The binder covered a patch of beta strands and adjoining loops on a DUF3757 domain-containing protein from the Pseudomonas syringae group. It was a 63-residue minibinder that presented two helices and nearby loops to this surface. All structures and binding outcomes here were computed, and none was checked by experiment.

Target sequence: MNILVSGVAAATLLMGLSTASLAIEHCPAASAISQDSAGIYTAKGEKGNWTSKTPVNKLDLGRASFQKATVLQADENSPQKFQTCVYKADYGMSLDIYFVPKNEEEFTVKTEGDSWKKEPGYFGSISYVCENTQPENCTFSLVQ

Starting binder: GEPYTREEAIEKIKKLIAEYEHALRHSSSENEKEFVLRLFIFKVIRIILRHLGLPVPPGSDDN

The two are predicted to dock like this:
Amino acid sequence: MNILVSGVAAATLLMGLSTASLAIEHCPAASAISQDSAGIYTAKGEKGNWTSKTPVNKLDLGRASFQKATVLQADENSPQKFQTCVYKADYGMSLDIYFVPKNEEEFTVKTEGDSWKKEPGYFGSISYVCENTQPENCTFSLVQ
Amino acid sequence: GEPYTREEAIEKIKKLIAEYEHALRHSSSENEKEFVLRLFIFKVIRIILRHLGLPVPPGSDDN
């Protein structure tokens, strides 16, 4: 009786902590990306949208493969800046797709999950590269 | 830190320009090019301020 009550109370606390709201984003699956009449590619995100920002020639995204996502950081004490998700299509063509938060302001991120590799960048900067995986594994949270 | 001489500042800026040009040739996206440009400008400004004996904003001291 008391052991069951203690177990329920502990599970409730853990579930309460695990329900803390986080704004988690990931690169969209190629199948979730569509082109509008202006030629701009888009996909929905949780707290914003993904966009090519400019028109791109029509691509066969059904045969495209996700290449990578990149995050850059000026130094260990600087904010992380999300760059792109990159997809390769037939005939050497590619699509770069960018995250735009709902408020359309500049934003910073924190890389999430185990798929990011930390590498040295230019000028003593830091690069985080997510590749050789599904785009949904290239996750990040928005930092405010 | 001691101010850079004019010659020291010029030499450091030349090295930054070479690294910047290399980074642009190898950047794959417009966002990456913009990030590299902003960091390059920040590093150049730090060198100029140190040459002038002025306060230098905090940041990476490499180069």

In the starting design, which served as the first lead, helix 1 lay against target Tyr122 and Phe123. Helix 2 also met target Phe123 and reached across target Leu72, Gln83 and Tyr98. Below, target residues are identified as such, and all others belong to the binder.

## Ser28Asp + Leu39Tyr

Ser28Asp + Leu39Tyr produced weaker predicted binding than the current lead. Loop residue Ser28 had grazed target Lys68 and Asp96, while Leu39 in helix 2 had rested on target Phe123. The mutant could not be placed reliably, so neither replacement could be singled out as the cause.

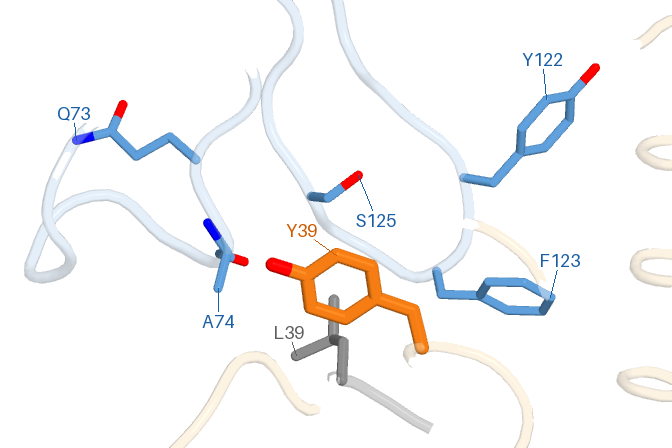
Leu39Tyr near target Ala74, Tyr122 and Phe123, with the old side chain in gray, the new one in orange and target residues in blue. Each close-up shows one of several predicted models, with close polar atoms joined by dashes; the description keeps to bonds found in a majority of the models.

## Leu39Phe

The prediction placed Leu39Phe below the current lead. No dependable bound arrangement emerged once phenylalanine replaced the leucine facing target Phe123. Together with the tyrosine mutant, this suggested that an aromatic ring fitted poorly here.

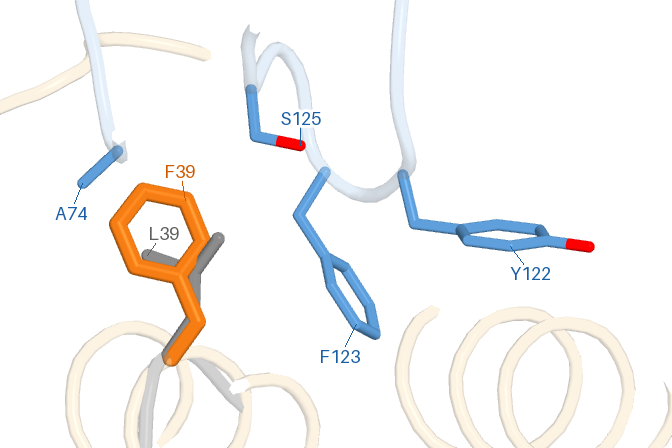
Leu39Phe, laid onto the earlier design's pose, near target Ala74, Tyr122 and Phe123.

## Gly59Glu

Relative to the current lead, Gly59Glu seemed to leave modelled complex formation unaffected. Both residues only skimmed target Asp75 from the binder's terminal loop, probably too lightly for the added charge to matter. Val36 picked up contact with target Phe123, but the starting design remained the lead.

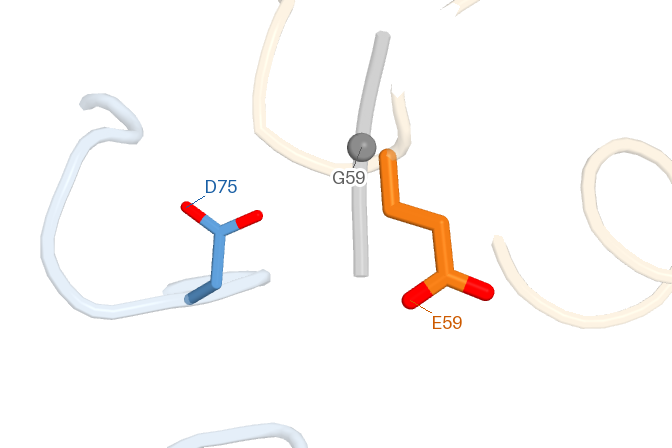
Gly59Glu beside target Asp75.

## His22Met + Asn31Arg

The His22Met + Asn31Arg mutant was predicted to bind more strongly than the current lead. In helix 1, Met22 lay against target Tyr122 as histidine had, and His26 gained a hydrogen bond to that tyrosine. In helix 2, Arg31 kept the packing against target Gln83 and Tyr98, but hydrogen bonded to the backbone of target Phe82 instead of Gln83. It also brought positive charge close to target Lys53, a possible cost. The two contributions could not be separated, and both replacements were carried forward.

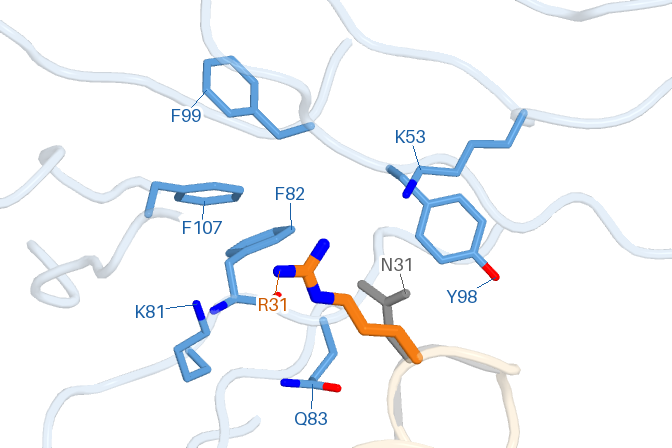
Asn31Arg among target Lys53, Phe82, Gln83 and Tyr98.

## Leu16Gln + Ala23Leu

Helix 1 received Leu16Gln + Ala23Leu, and predicted binding declined steeply. Leu16 had touched target Phe123, and Ala23 had sat against target Tyr122; the mutant's position on the target was uncertain. Polar glutamine may have spoiled a hydrophobic contact, leucine may have crowded the tyrosine, or both.

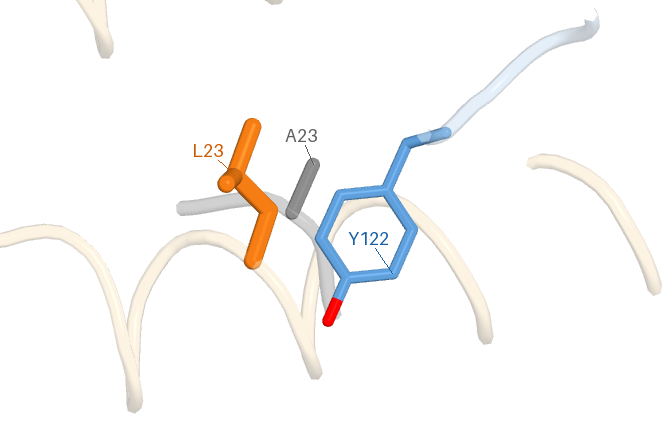
Ala23Leu beside target Tyr122.

## Ser29Asn + Phe35Thr

What Ser29Asn + Phe35Thr produced was much weaker computed binding. Loop residue Ser29 had met target Thr84, and Phe35 in helix 2 had covered target Leu72, Gln73 and Ala74. Losing that broad ring was a plausible cause, though with two replacements and no trustworthy complex this remained an inference.

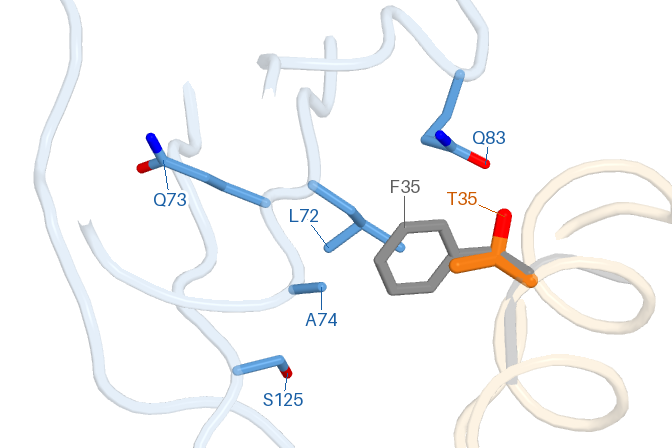
Phe35Thr, laid onto the earlier design's pose, near target Leu72, Gln73 and Ala74.

## Asn63Gly

The calculation put Asn63Gly level with the current lead. The terminal asparagine had only brushed target Phe123 and Gly124, and glycine made no lasting contact. There was apparently little to lose, and Asn63 stayed.

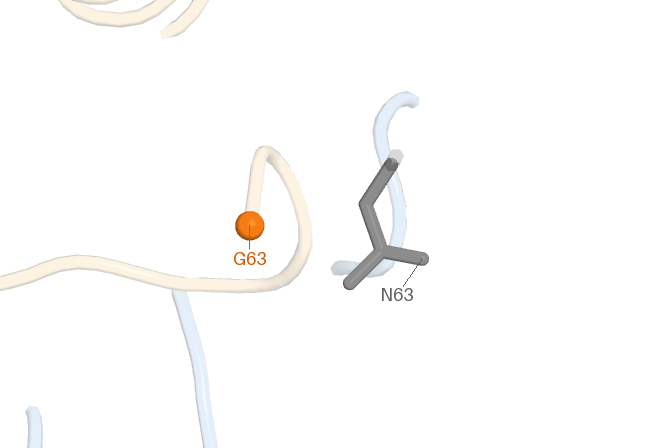
Asn63Gly, with the old binder laid onto the new pose and no target residue near enough to draw.

## Glu19Tyr + Glu32Thr + Phe40Ile

Compared with the current lead, Glu19Tyr + Glu32Thr + Phe40Ile was predicted to disfavor complex formation. In helix 1, Tyr19 still touched target Phe123 but lacked glutamate's hydrogen bond to its backbone and the contact with target Tyr122. In helix 2, Thr32 kept a backbone hydrogen bond to target Gln83 and exchanged packing for a side-chain bond, while Ile40 stayed against target Phe123. Arg31 also reached target Phe99 and Phe107. The losses at position 19 may have outweighed these gains, but were not tested alone.

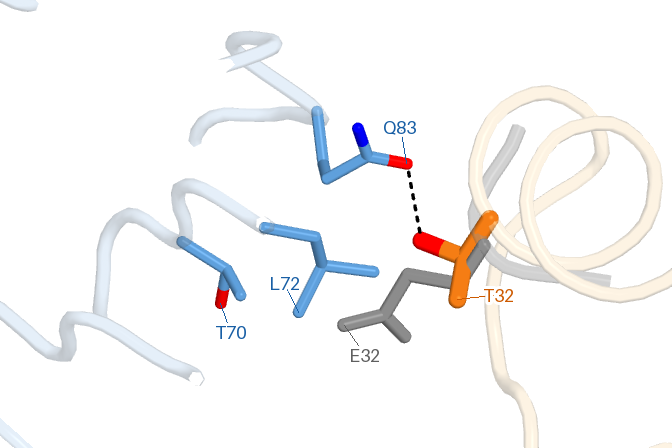
Glu32Thr near target Thr70, Leu72 and Gln83.

## Ser27Tyr

The Ser27Tyr mutant bound far more strongly than the current lead in the prediction. Serine in the loop between the helices had made no persistent contact, whereas tyrosine lay against both target Leu72 and Tyr122. Its ring probably buried nonpolar surface that serine could not reach. Val36 gained contact with target Phe123, and His26 lost its hydrogen bond to target Tyr122. This mutant became the current lead.

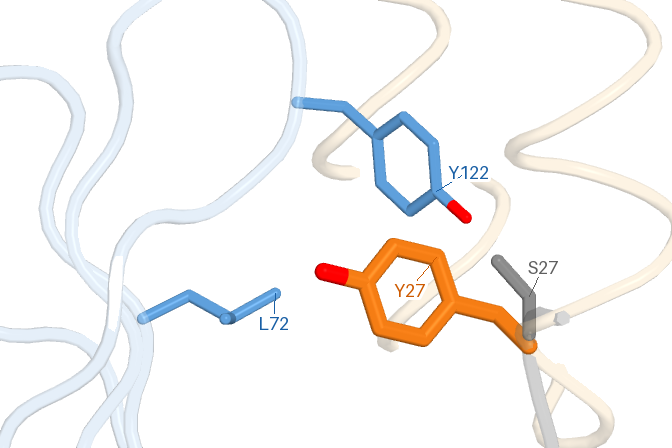
Ser27Tyr with target Leu72 and Tyr122.

## Ser28Asn + Arg31Glu + Phe35Ile

The replacements Ser28Asn + Arg31Glu + Phe35Ile were made, and the modelled outcome was a large decline in binding. Ser28 had lightly touched target Asp96, Arg31 had lain against target Gln83 and Tyr98, and Phe35 had spanned target Leu72, Gln73, Ala74 and Lys81. No reliable complex was obtained. Glutamate might have complemented target Lys53, but any such benefit was outweighed, perhaps by the loss of the ring at position 35.

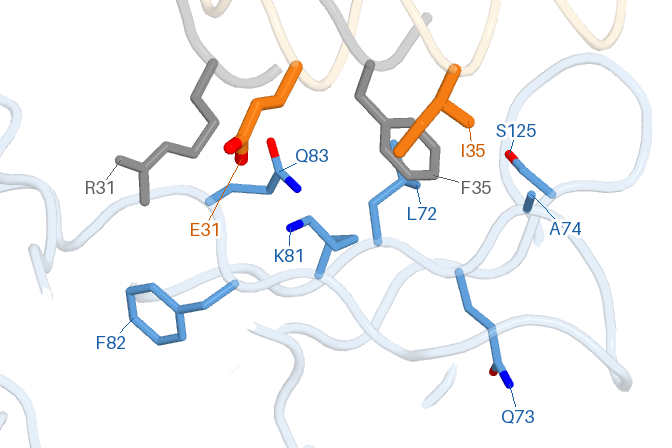
Phe35Ile and Arg31Glu near target Leu72, Ala74, Lys81 and Gln83.

## His26Tyr + Ser29Asn + Arg31Tyr

His26Tyr + Ser29Asn + Arg31Tyr gave weaker predicted binding. Tyr26, at the end of helix 1, stayed against target Tyr122. Asn29 added a hydrogen bond to target Thr84 but lost contact with target Tyr98. Tyr31 kept arginine's packing and replaced the like-charge approach to target Lys53 with a hydrogen bond. These mostly favorable-looking contacts did not explain the result.

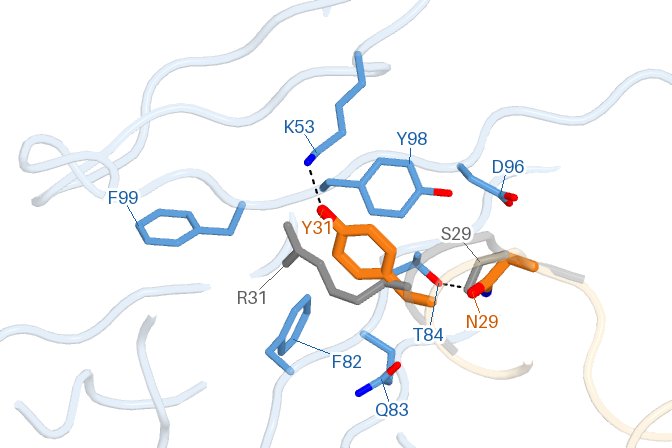
Arg31Tyr and Ser29Asn near target Lys53, Gln83, Thr84 and Tyr98.

## Phe35Met

Phe35Met ranked far below the current lead for computed binding. Methionine still reached target Leu72, Gln73 and Ala74, but no longer target Lys81. This single replacement suggested that a flexible hydrophobic chain could not stand in for the flat ring, consistent with the threonine and isoleucine mutants.

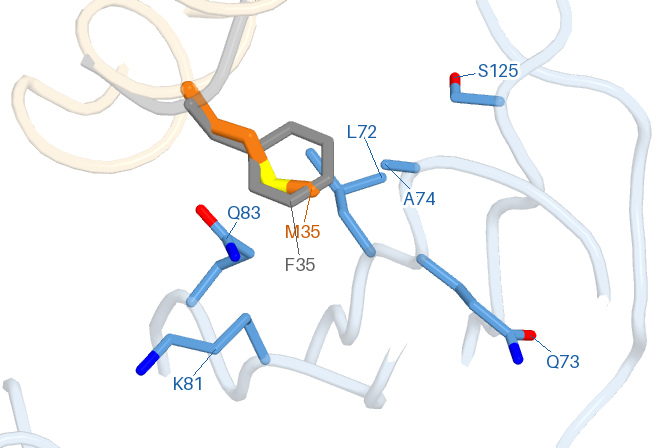
Phe35Met among target Leu72, Gln73, Ala74 and Lys81.

## Glu32Phe

Relative to the current lead, Glu32Phe appeared to disfavor the modelled complex strongly. Phenylalanine touched target Thr70, Leu72 and Gln83, but the backbone hydrogen bond to that glutamine disappeared. Tyr27, Ser29 and Phe35 lost contact with target Leu72, Thr84 and Ala74, respectively. The bulky ring probably displaced its neighbors, and new hydrogen bonds from His26 and Lys43 did not compensate.

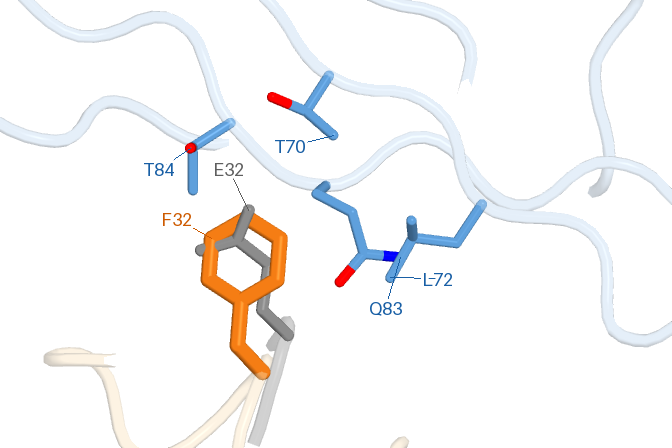
Glu32Phe near target Thr70, Leu72, Gln83 and Thr84.

## Ser60Pro

The Ser60Pro mutant was expected to bind about as strongly as the current lead. In the terminal loop, proline settled against target Ala74 and Asp75, which serine had only grazed, while Val36 lost contact with target Phe123. These changes may have cancelled out, and Ser60 was retained.

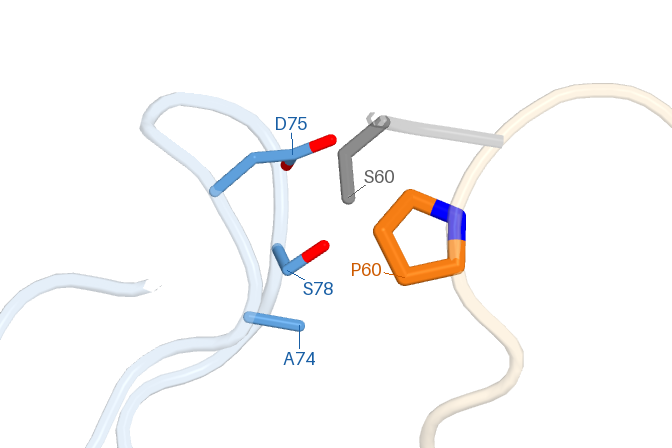
Ser60Pro near target Ala74, Asp75 and Ser78, with the old binder laid onto the new pose.

## Leu16Ala + Tyr20Trp + Arg31Met

The binder received Leu16Ala + Tyr20Trp + Arg31Met, and predicted binding improved. In helix 1, Ala16 gave up most of leucine's contact with target Phe123, while Trp20 met that ring as tyrosine had. Met31 preserved the packing against target Gln83 and Tyr98 without placing a positive charge near target Lys53. Relief of repulsion or the larger ring at position 20 could have helped, though neither was isolated. All three replacements were carried forward.

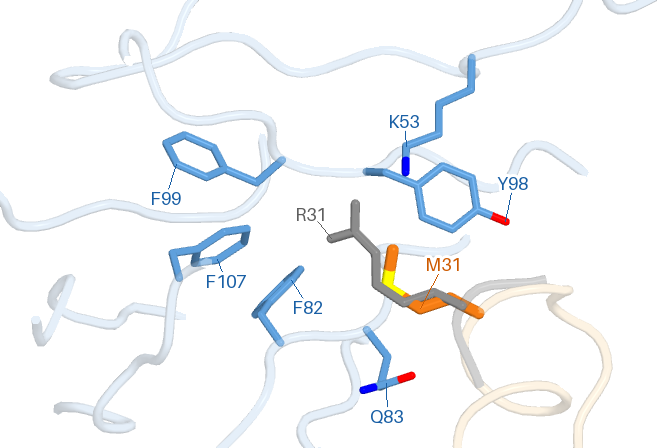
Arg31Met among target Lys53, Gln83 and Tyr98.

## Tyr27Met + Phe40Leu

Tyr27Met + Phe40Leu led to far weaker computed binding. Met27 made no stable contact where tyrosine had bridged target Leu72 and Tyr122, and His26 also came away from target Tyr122. Leu40 remained against target Phe123. Given the effect of Ser27Tyr alone, the missing tyrosine was the likelier cause, although Phe40Leu may have contributed.

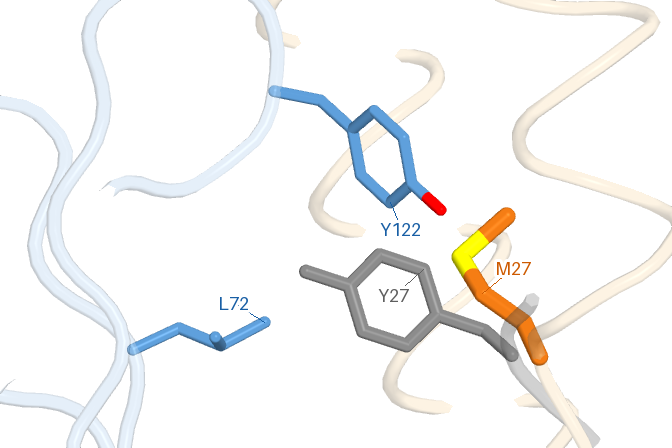
Tyr27Met near target Leu72 and Tyr122.

## The best design and the target's preferences

The best design carried Leu16Ala + Tyr20Trp + His22Met + Ser27Tyr + Asn31Met. Its interface was modelled with confidence, and its predicted binding ranked far above that of the start.

Final binder: GEPYTREEAIEKIKKAIAEWEMALRHYSSEMEKEFVLRLFIFKVIRIILRHLGLPVPPGSDDN

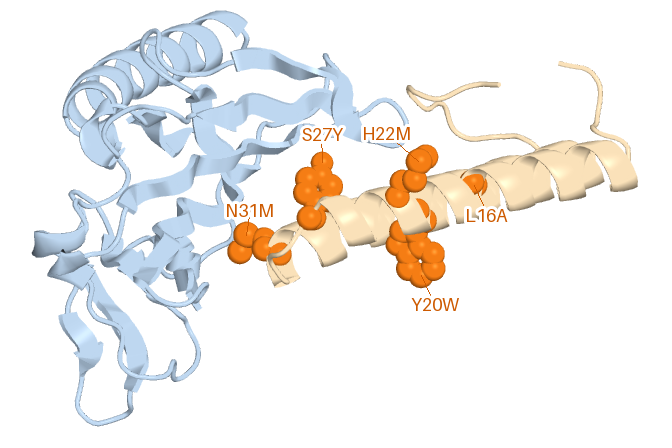
The final complex, with the target in pale blue, the binder in pale orange and side chains that differ from the start as orange spheres.

The predictions most clearly favored aromatic rings at two binder positions: Tyr27, bridging target Leu72 and Tyr122, and Phe35, covering target Leu72, Gln73, Ala74 and Lys81. They also favored a largely nonpolar surround for target Tyr122 and Phe123, including Trp20, Met22, Ala23, Val36, Leu39 and Phe40, with Glu19 hydrogen bonding to the target backbone. An uncharged, flexible methionine appeared to suit position 31 near target Lys53, although that evidence came only from combined replacements.

The predictions argued against removing either key ring, or placing an aromatic side chain where Glu32 met target Gln83 or where Leu39 met target Phe123. Less certainly, they disfavored a polar residue at position 16 or added bulk at 23. The replacements tried in the terminal loop made little predicted difference.